# Reading an antibody interface on a helical, charged surface

The surface this binder covers is helical: a patchwork of lysines, arginines and glutamates with a few greasy and aromatic side chains between them. It belongs to Topoisomerase I damage affected protein 2 from Agaricomycotina, and the sequence shown may be one domain of it. The binder is an antibody Fv, a heavy variable domain (H:) paired with a light one (L:). Residues are numbered sequentially along each chain, and residues without a prefix belong to the target.

Target: MMSPTGLRSPSNPRSAAASPRPSFDSDLLRAYMKKLLQSTLQTATWPPARERDRVKAWMKEIGERVKERMLEIQPRGYKYIVMTQINENLGQGGRADMVCHWEDTDTVAQEMFANESIICICVAFAVRTI

Starting binder: VH: EVQLVESGGGLVQPGGSLRLSCAASEFDIDLYGMSWVRQAPGKGLEWVSVINSLDNTYYADSVKGRFTISRDSSKNTLYLQMNSLRAEDTAVYYCARLKLPYVFEYWGQGTLVTVSS VL: DIQMTQPPSPLFASVGDRVTITCRASQSIEDDLAWYQQKPGKAPKLLIYKADTLQSGVPSRFSGSGSETEFTLTISSLQPDDFATYYCQQSYSNPLTFGQGTKVEIK

Predicted complex (target, then binder):
């Protein structure tokens, strides 16, 4: 299970003064991601091996929608990376965490969806480029 | 296939009001930005309003204060409430779904609004 | 406001011609430009976005190029179905603005 707060690493001490640079609102993105995962995967079941391309198609659709949403939130000044992982839900345990070295304007949004058959984790990074 | 069907157009007197509807199918209207674009007879395209996935709304100066864009998630429908209508608001009104910030990917067939005495 | 300018209309052409339609922005819009095709009595149809990216389902005879302030839409070999009005649109900033359109008519 991934930690939603894995970005607690010490921040890089840069400017203390307020910057006119816009920041990325990850809370807005998380709300969208939660709705998107539910809408896309609510009735999803882990496909047989012959239909494995179905999982790839879900990951691609989710990634594209999240990326376009990030561009709608902040069209300039950031690079975006979206990682989507879907596993079969076999009742297994697991943990994952993330440690970053980045700046105060960089952020990450993470959402998870699970039903009886699948587990999906989606992680979206917004990295300031200017 | 994505479908957008506008309705609610018609003849209205100056100063009157009208509400346009755009029924969406094959996608969840809350997951996309949506927009209204109009075209006066024999004229080019003019952007009217957008509601983005955050429910932030933006309006062209010519309609600001008079028109209100909204959506109803339970009906999967976009609306344009038009008040204080003027002759220059006469146009075909198109509903559109946005691709990337503010590119009009899919369009409905339009509904005609005529503002005339 | 960013003004989008297209050359005087109409543009006369014959089937098979290479047709180029230009669009100029009053300030840099980077590559945030889209092209639409509209036929009489029909809704516009997206052809190109981000200046040069072809929308899914659009014939490969359509292409776009340009950046900053100067953009072109090219139809490599005009077909009978391509007689229409073409609009450019900047997606860089609000208010969103269109060119006034370029009508391609039969010569």
């Amino acid at each position: 299970m991934m930690s939603p707060t894995g970005l607690r690493s010490p921040s890089n001490p840069r400017s203390a003064a307020a910057s006119p640079r816009p920041s990325f609102d990850s809370d807005l993105l998380r709300a969208y991601m939660k709705k998107l995962l539910q809408s896309t995967l609510q009735t999803a079941t882990w496909p047989p091996a012959r239909e494995r391309d179905r999982v790839k198609a879900w990951m691609k659709e989710i990634g594209e929608r999240v990326k376009e949403r990030m561009l709608e939130i902040q069209p300039r000044g950031y690079k975006y990376i979206v990682m989507t992982q879907i596993n079969e839900n076999l009742g297994q345990g697991g943990r994952a965490d993330m440690v970053c070295h980045w700046e105060d304007t960089d952020t990450v949004a993470q959402e998870m969806f699970a039903n009886e058959s699948i587990i999906c984790i989606c992680v979206a990074f917004a990295v300031r480029t200017i | 296939e994505v479908q957008l069907v506008e309705s609610g157009g018609g003849l209205v007197q100056p100063g009157g009001s009208l509400r346009l509807s755009c029924a969406a199918s094959e996608f969840d209207i809350d997951l996309y930005g949506m927009s209204w674009v109009r075209q006066a007879p024999g004229k080019g395209l003019e952007w009217v309003s957008v509601i983005n996935s955050l429910d932030n709304t933006y309006y062209a100066d010519s309609v600001k204060g008079r028109f209100t864009i909204s959506r109803d998630s339970s009906k999967n429908t976009l609306y344009l409430q038009m008040n204080s209508l003027r002759a220059e608001d006469t146009a075909v009104y198109y509903c559109a779904r946005l691709k990337l910030p503010y590119v009009f990917e899919y369009w409905g067939q339009g509904t005609l609004v005529t503002v005339s005495s | 406001d960013i003004q989008m300018t297209q050359p005087p209309s109409p543009l006369f052409a014959s089937v098979g011609d290479r047709v180029t339609i230009t669009c100029r922005a009053s300030q840099s819009i980077e590559d945030d430009l889209a092209w639409y095709q509209q036929k009489p009595g029909k809704a516009p149809k997206l052809l190109i976005y981000k200046a040069d990216t072809l929308q899914s389902g659009v014939p490969s005879r359509f292409s776009g190029s340009g950046s900053e302030t100067e953009f072109t839409l090219t139809i490599s070999s005009l077909q009978p179905d391509d007689f229409a009005t073409y609009y450019c649109q900047q997606s860089y900033s609000n208010p969103l603005t269109f060119g006034q359109g370029t009508k391609v008519e039969i010569k």

The structures here are computed, and so are the outcomes, each read from how a structure prediction model scores one interface against another. Nothing is measured, and whether any of these designs really binds is unknown. The starting complex has no trustworthy predicted pose, so no contact can be read from it. Each candidate is compared with the working design, which changes only when a candidate is predicted to be better.

1. H:P101 sits in CDR-H3, the heavy chain's third binding loop, and its contacts are unknown. What happens with the mutation H:P101R, which swaps a rigid, uncharged residue for a long, positive one? The candidate scores below the working design, so proline stays. The new pose is no more reliable than the old, and the contacts offer no reason.

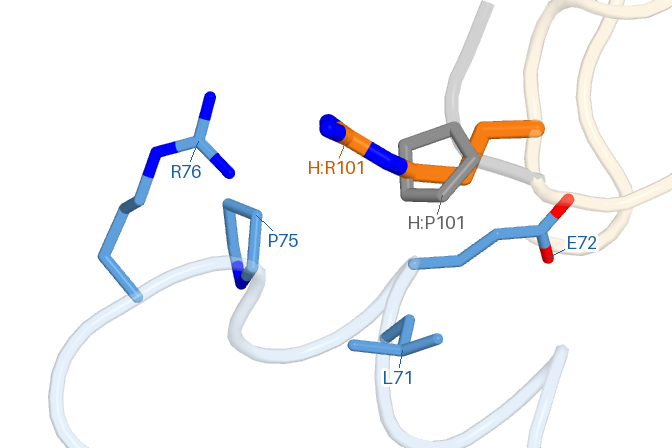
Close-up of H:P101R, with the old side chain gray, the new one orange, and target residues L71, E72, P75 and R76 blue. Here and below, any dashes link polar atoms that lie close in one sampled model; some don't hold up in repeat predictions, and the text doesn't count them.

2. H:S53 lies in CDR-H2, again with no readable contacts. What does H:S53Y do, replacing a small hydroxyl side chain with a large aromatic one that also carries a hydroxyl? Predicted affinity falls, and serine stays. With tyrosine the pose is still uncertain; the added bulk may be hard to fit, but no contact confirms it.

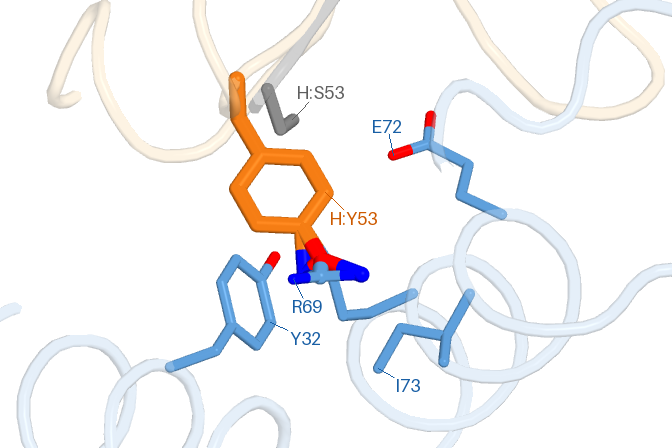
Close-up of H:S53Y, the old binder laid onto the new pose, with target residues Y32, R69, E72 and I73.

3. Turn to the light chain, where L:Y92 sits in CDR-L3, its contacts equally unclear. Does L:Y92S, which removes the whole aromatic ring, matter? Hardly: the candidate comes out level with the working design in the prediction and is not adopted. No dependable contact appears, so what the ring contributes remains open.

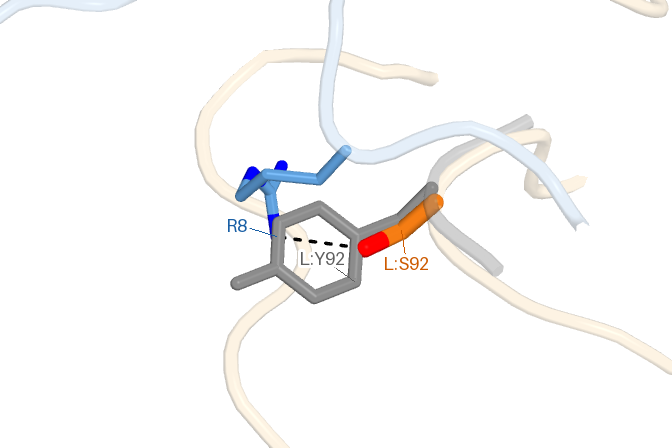
Close-up of L:Y92S, the old binder laid onto the new pose, with target residue R8.

4. Three mutations now arrive together: H:D30E and H:L31K in CDR-H1, and H:S53D in CDR-H2. The first keeps a negative charge on a longer side chain, the second turns a greasy residue positive, and the third adds a negative charge. None of the old residues has a readable contact. How does the set fare? It is a poorer predicted binder, and all three are dropped. The pose stays unclear, and the blame cannot be divided among them.

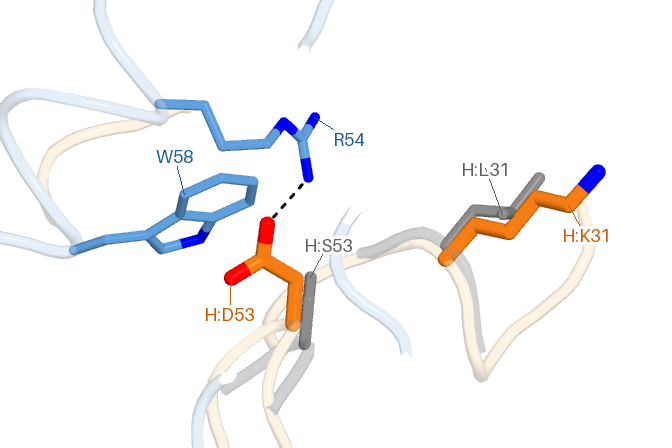
Close-up of H:S53D and H:L31K, the old binder laid onto the new pose, with target residues R54 and W58.

5. Can H:P101R do better in company? This candidate joins it to L:D32Y in CDR-L1, which trades a negative charge for an aromatic ring, and L:Y92N in CDR-L3, which trades a ring for a small polar group. The old contacts are unknown at all three positions. The combination is predicted to weaken binding, and the working design stands. Arginine at H:101 has now been in two losing candidates, but no contact shows why.

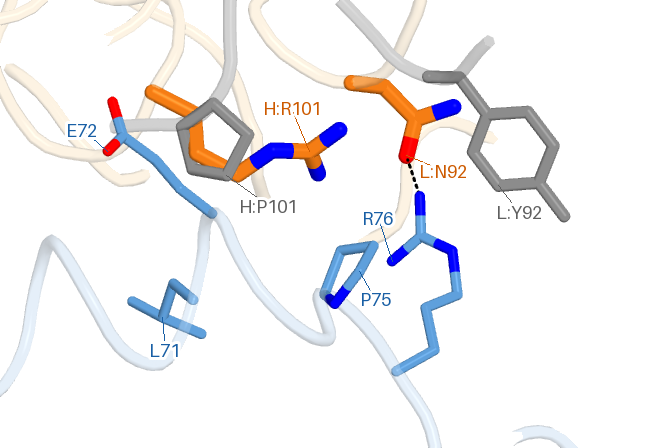
Close-up of H:P101R and L:Y92N, with target residues L71, E72, P75 and R76.

6. What if H:S53, whose contacts are still hidden, becomes a longer, negatively charged residue through H:S53E alone? The candidate scores below the working design, and serine is kept. The model gives no reliable contacts for glutamate either, so the cause stays open.

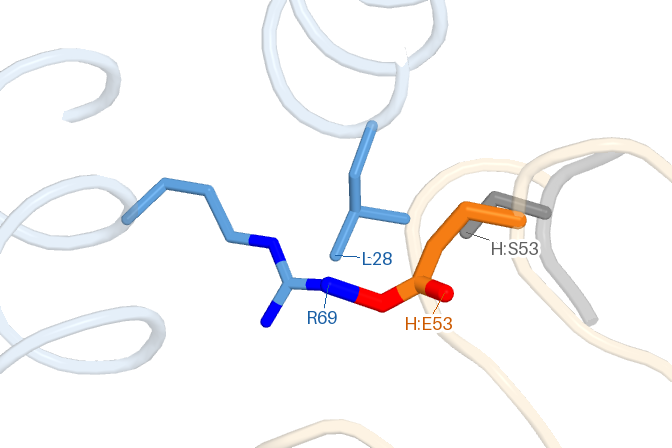
Close-up of H:S53E, the old binder laid onto the new pose, with target residues L28 and R69.

7. CDR-H1 takes three mutations at once: H:D30N removes a negative charge, H:L31Y swaps a greasy chain for an aromatic one, and H:G33L puts a bulky side chain where there was none. What the old residues touch cannot be read. Does the remodelled loop help? In the prediction it comes out behind, and none of the three is carried forward. Lost charge or added bulk could each be responsible, and the uncertain pose does not separate them.

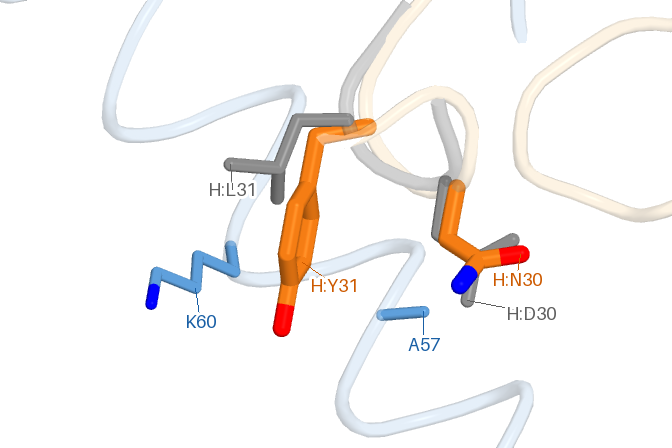
Close-up of H:L31Y and H:D30N, the old binder laid onto the new pose, with target residues A57 and K60.

8. H:L31 can also be tested by itself. H:L31A keeps the position nonpolar but trims away most of the side chain; the leucine's contacts are still unresolved. Is the bulk needed? Predicted affinity falls, so leucine remains. Lost greasy surface is a plausible reason, though no dependable contact backs it.

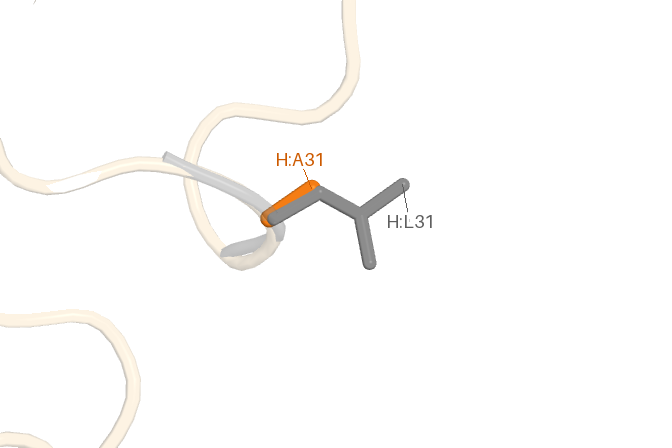
Close-up of H:L31A, the old binder laid onto the new pose, with no target residue close enough to be drawn.

9. In CDR-H3, H:K99Y exchanges a flexible positive chain for an aromatic ring. Lysine's partners, if any, are unknown. Which does the model prefer? Lysine: the tyrosine candidate is predicted to weaken binding. A lost positive charge might matter on a surface with many glutamates, but the contacts cannot show it.

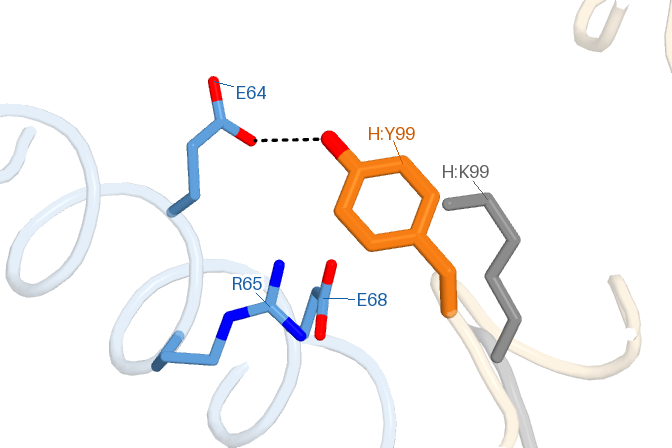
Close-up of H:K99Y, with target residues E64, R65 and E68.

10. L:D32 in CDR-L1, also without readable contacts, becomes glutamate in L:D32E. The charge is unchanged and the side chain is slightly longer. Does so mild a mutation register? It does: the candidate scores above the working design and replaces it, so L:E32 is carried forward. The complex now settles well enough for contacts to be read, yet L:E32 itself makes no lasting one with the target. The gain is therefore unexplained.

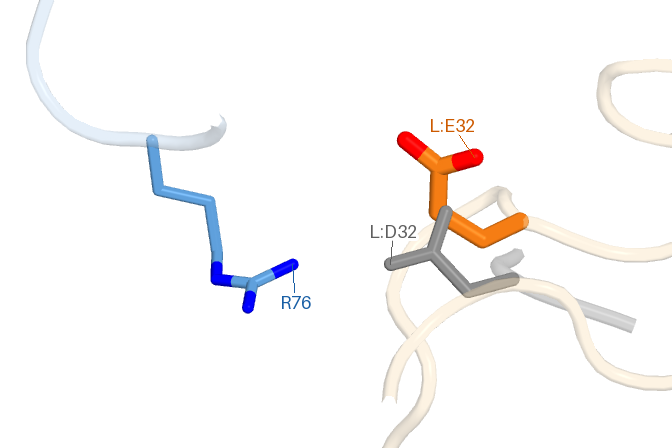
Close-up of L:D32E, with target residue R76.

11. Contacts can now guide the question. H:S53 forms side-chain hydrogen bonds with R69 and E72, and its backbone bonds to E72. What does H:S53T change? Predicted affinity holds steady, and serine stays for now. Threonine keeps those bonds, adds a backbone bond to R69 and rests against Y32 and E72, which suits a side chain that retains the hydroxyl and gains a methyl. The pose also shifts, bringing H:D28 into a salt bridge with K35 and H:Y102 against L7. Why these additions bring no predicted gain is unclear.

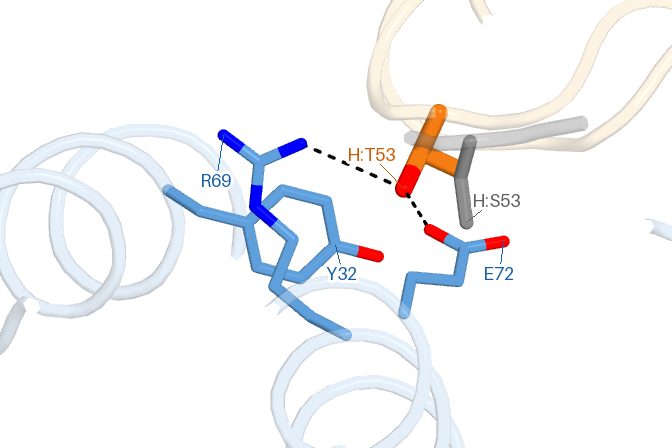
Close-up of H:S53T, the old binder laid onto the new pose, with target residues Y32, R69 and E72.

12. H:S53T returns with two partners, H:L100F in CDR-H3 and L:N94L in CDR-L3. Beforehand, H:S53 bonds to R69 and E72, H:L100 only grazes E68 and L71, and L:N94 has no lasting contact. What does the trio do? It is a better predicted binder, and all three mutations are carried forward. H:F100 now lies against E68, L71 and E72, and H:T53 touches Y32, R69 and E72 while keeping hydrogen bonds to the last two. H:D28 pairs with K35 and H:L54 meets E72, while L:Y92 loses its contacts with R76. L:L94 still touches nothing lastingly. The gain belongs to the set, not to any one member.

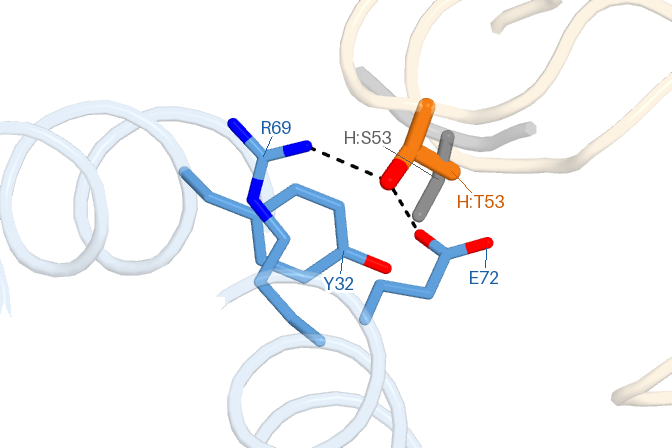
Close-up of H:S53T, with target residues Y32, R69 and E72.

13. How much rests on the new ring? H:F100L restores leucine at a position where phenylalanine lies against E68, L71 and E72, and leaves the other mutations in place. The candidate comes out behind in the prediction, and phenylalanine stays. Leucine keeps only E68, and the pose shifts. The larger aromatic side chain probably covers more of the helix.

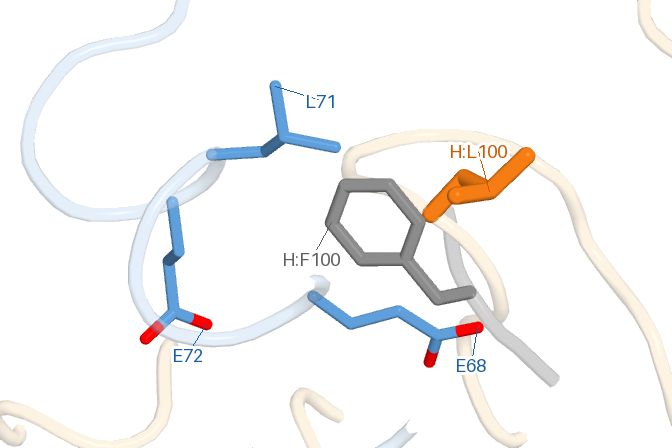
Close-up of H:F100L, with target residues E68, L71 and E72.

14. Next door, H:P101 has no lasting contact with the target. What does H:P101G do, replacing the most rigid residue with the most flexible? Predicted affinity rises by a large margin, and glycine is carried forward. Its backbone now hydrogen-bonds to E68. H:F100 moves off E68 and L71 to lie against E64 and R65, and H:D30 no longer rests against K35. One apparent cost is that H:R97 comes near R65, which has the same charge. Glycine's small size and flexibility may let the loop settle into this arrangement.

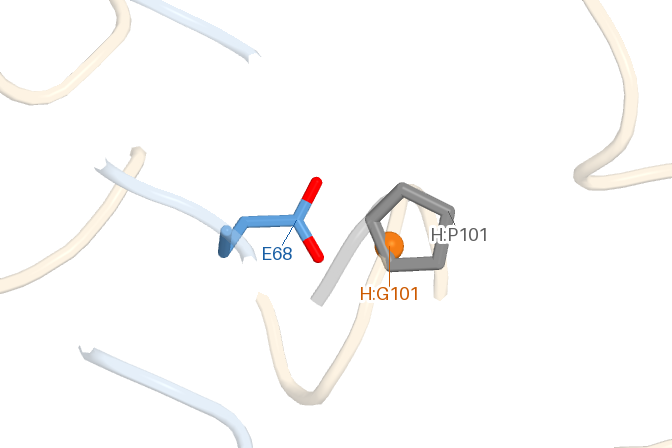
Close-up of H:P101G, the old binder laid onto the new pose, with target residue E68.

15. H:L31 now has a clear role: it lies against Y32, K35 and L36, and its backbone hydrogen-bonds to Y32. Can H:L31D, with a negative charge near K35, do as well? The candidate is a far poorer predicted binder, and leucine stays. The confident pose is lost, so no new contacts can be read. Attraction to K35 apparently does not make up for the lost greasy contact.

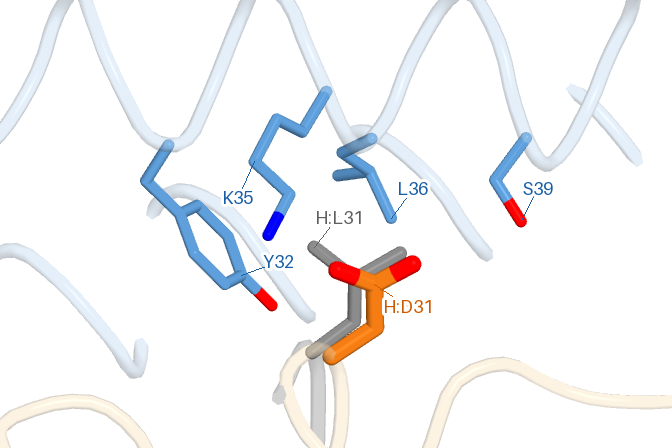
Close-up of H:L31D, the variant laid onto the earlier design's pose, with target residues Y32, K35, L36 and S39.

The best design overall is the one reached with H:P101G. It carries H:S53T, H:L100F, H:P101G, L:D32E and L:N94L, and it scores far above the start, with a moderately confident predicted interface.

Final binder: VH: EVQLVESGGGLVQPGGSLRLSCAASEFDIDLYGMSWVRQAPGKGLEWVSVINTLDNTYYADSVKGRFTISRDSSKNTLYLQMNSLRAEDTAVYYCARLKFGYVFEYWGQGTLVTVSS VL: DIQMTQPPSPLFASVGDRVTITCRASQSIEDELAWYQQKPGKAPKLLIYKADTLQSGVPSRFSGSGSETEFTLTISSLQPDDFATYYCQQSYSLPLTFGQGTKVEIK

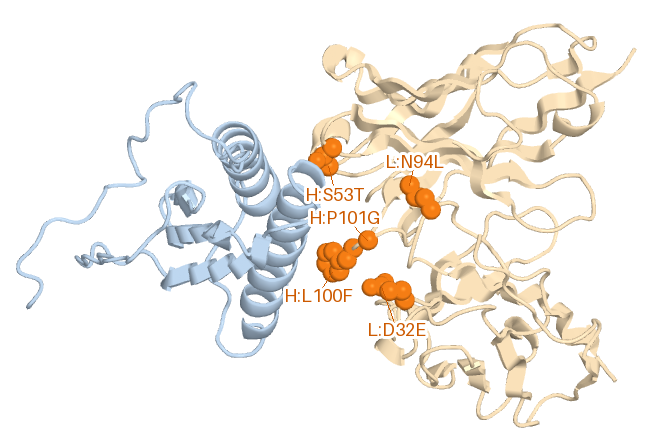
The whole final complex, target pale blue and binder pale orange, with the side chains that differ from the start as orange spheres.

What does this target want from a binder? The predictions favor a heavy chain that does nearly all the touching. At H:31 they favor leucine, set against Y32, K35 and L36: alanine and aspartate each lose alone, while lysine and tyrosine lose only within groups. At H:53 they favor a small hydroxyl side chain beside R69 and E72. Serine and threonine score alike when compared directly, whereas tyrosine and glutamate fall behind, as does a group containing aspartate.

In CDR-H3, phenylalanine is preferred to leucine at H:100, and in the final model it rests on E61, E64 and R65. Glycine is strongly preferred to proline at H:101, and arginine there loses both alone and in a group. Lysine at H:99 is worth keeping, though the reason is unseen. H:D28 and H:D30 both form salt bridges with K35 in the final model, which suggests keeping their negative charge; H:D30 was altered only within losing groups, and H:D28 never. H:L54, set against L28, R69, E72 and I73, is likewise untested.

The light chain teaches less. L:D32E helps in the prediction without a visible contact, and L:N94L is known only as part of a winning set. What to avoid is clearer: a charge in place of the greasy residue at H:31, bulk or negative charge at H:53, and a stiff or bulky residue at H:101.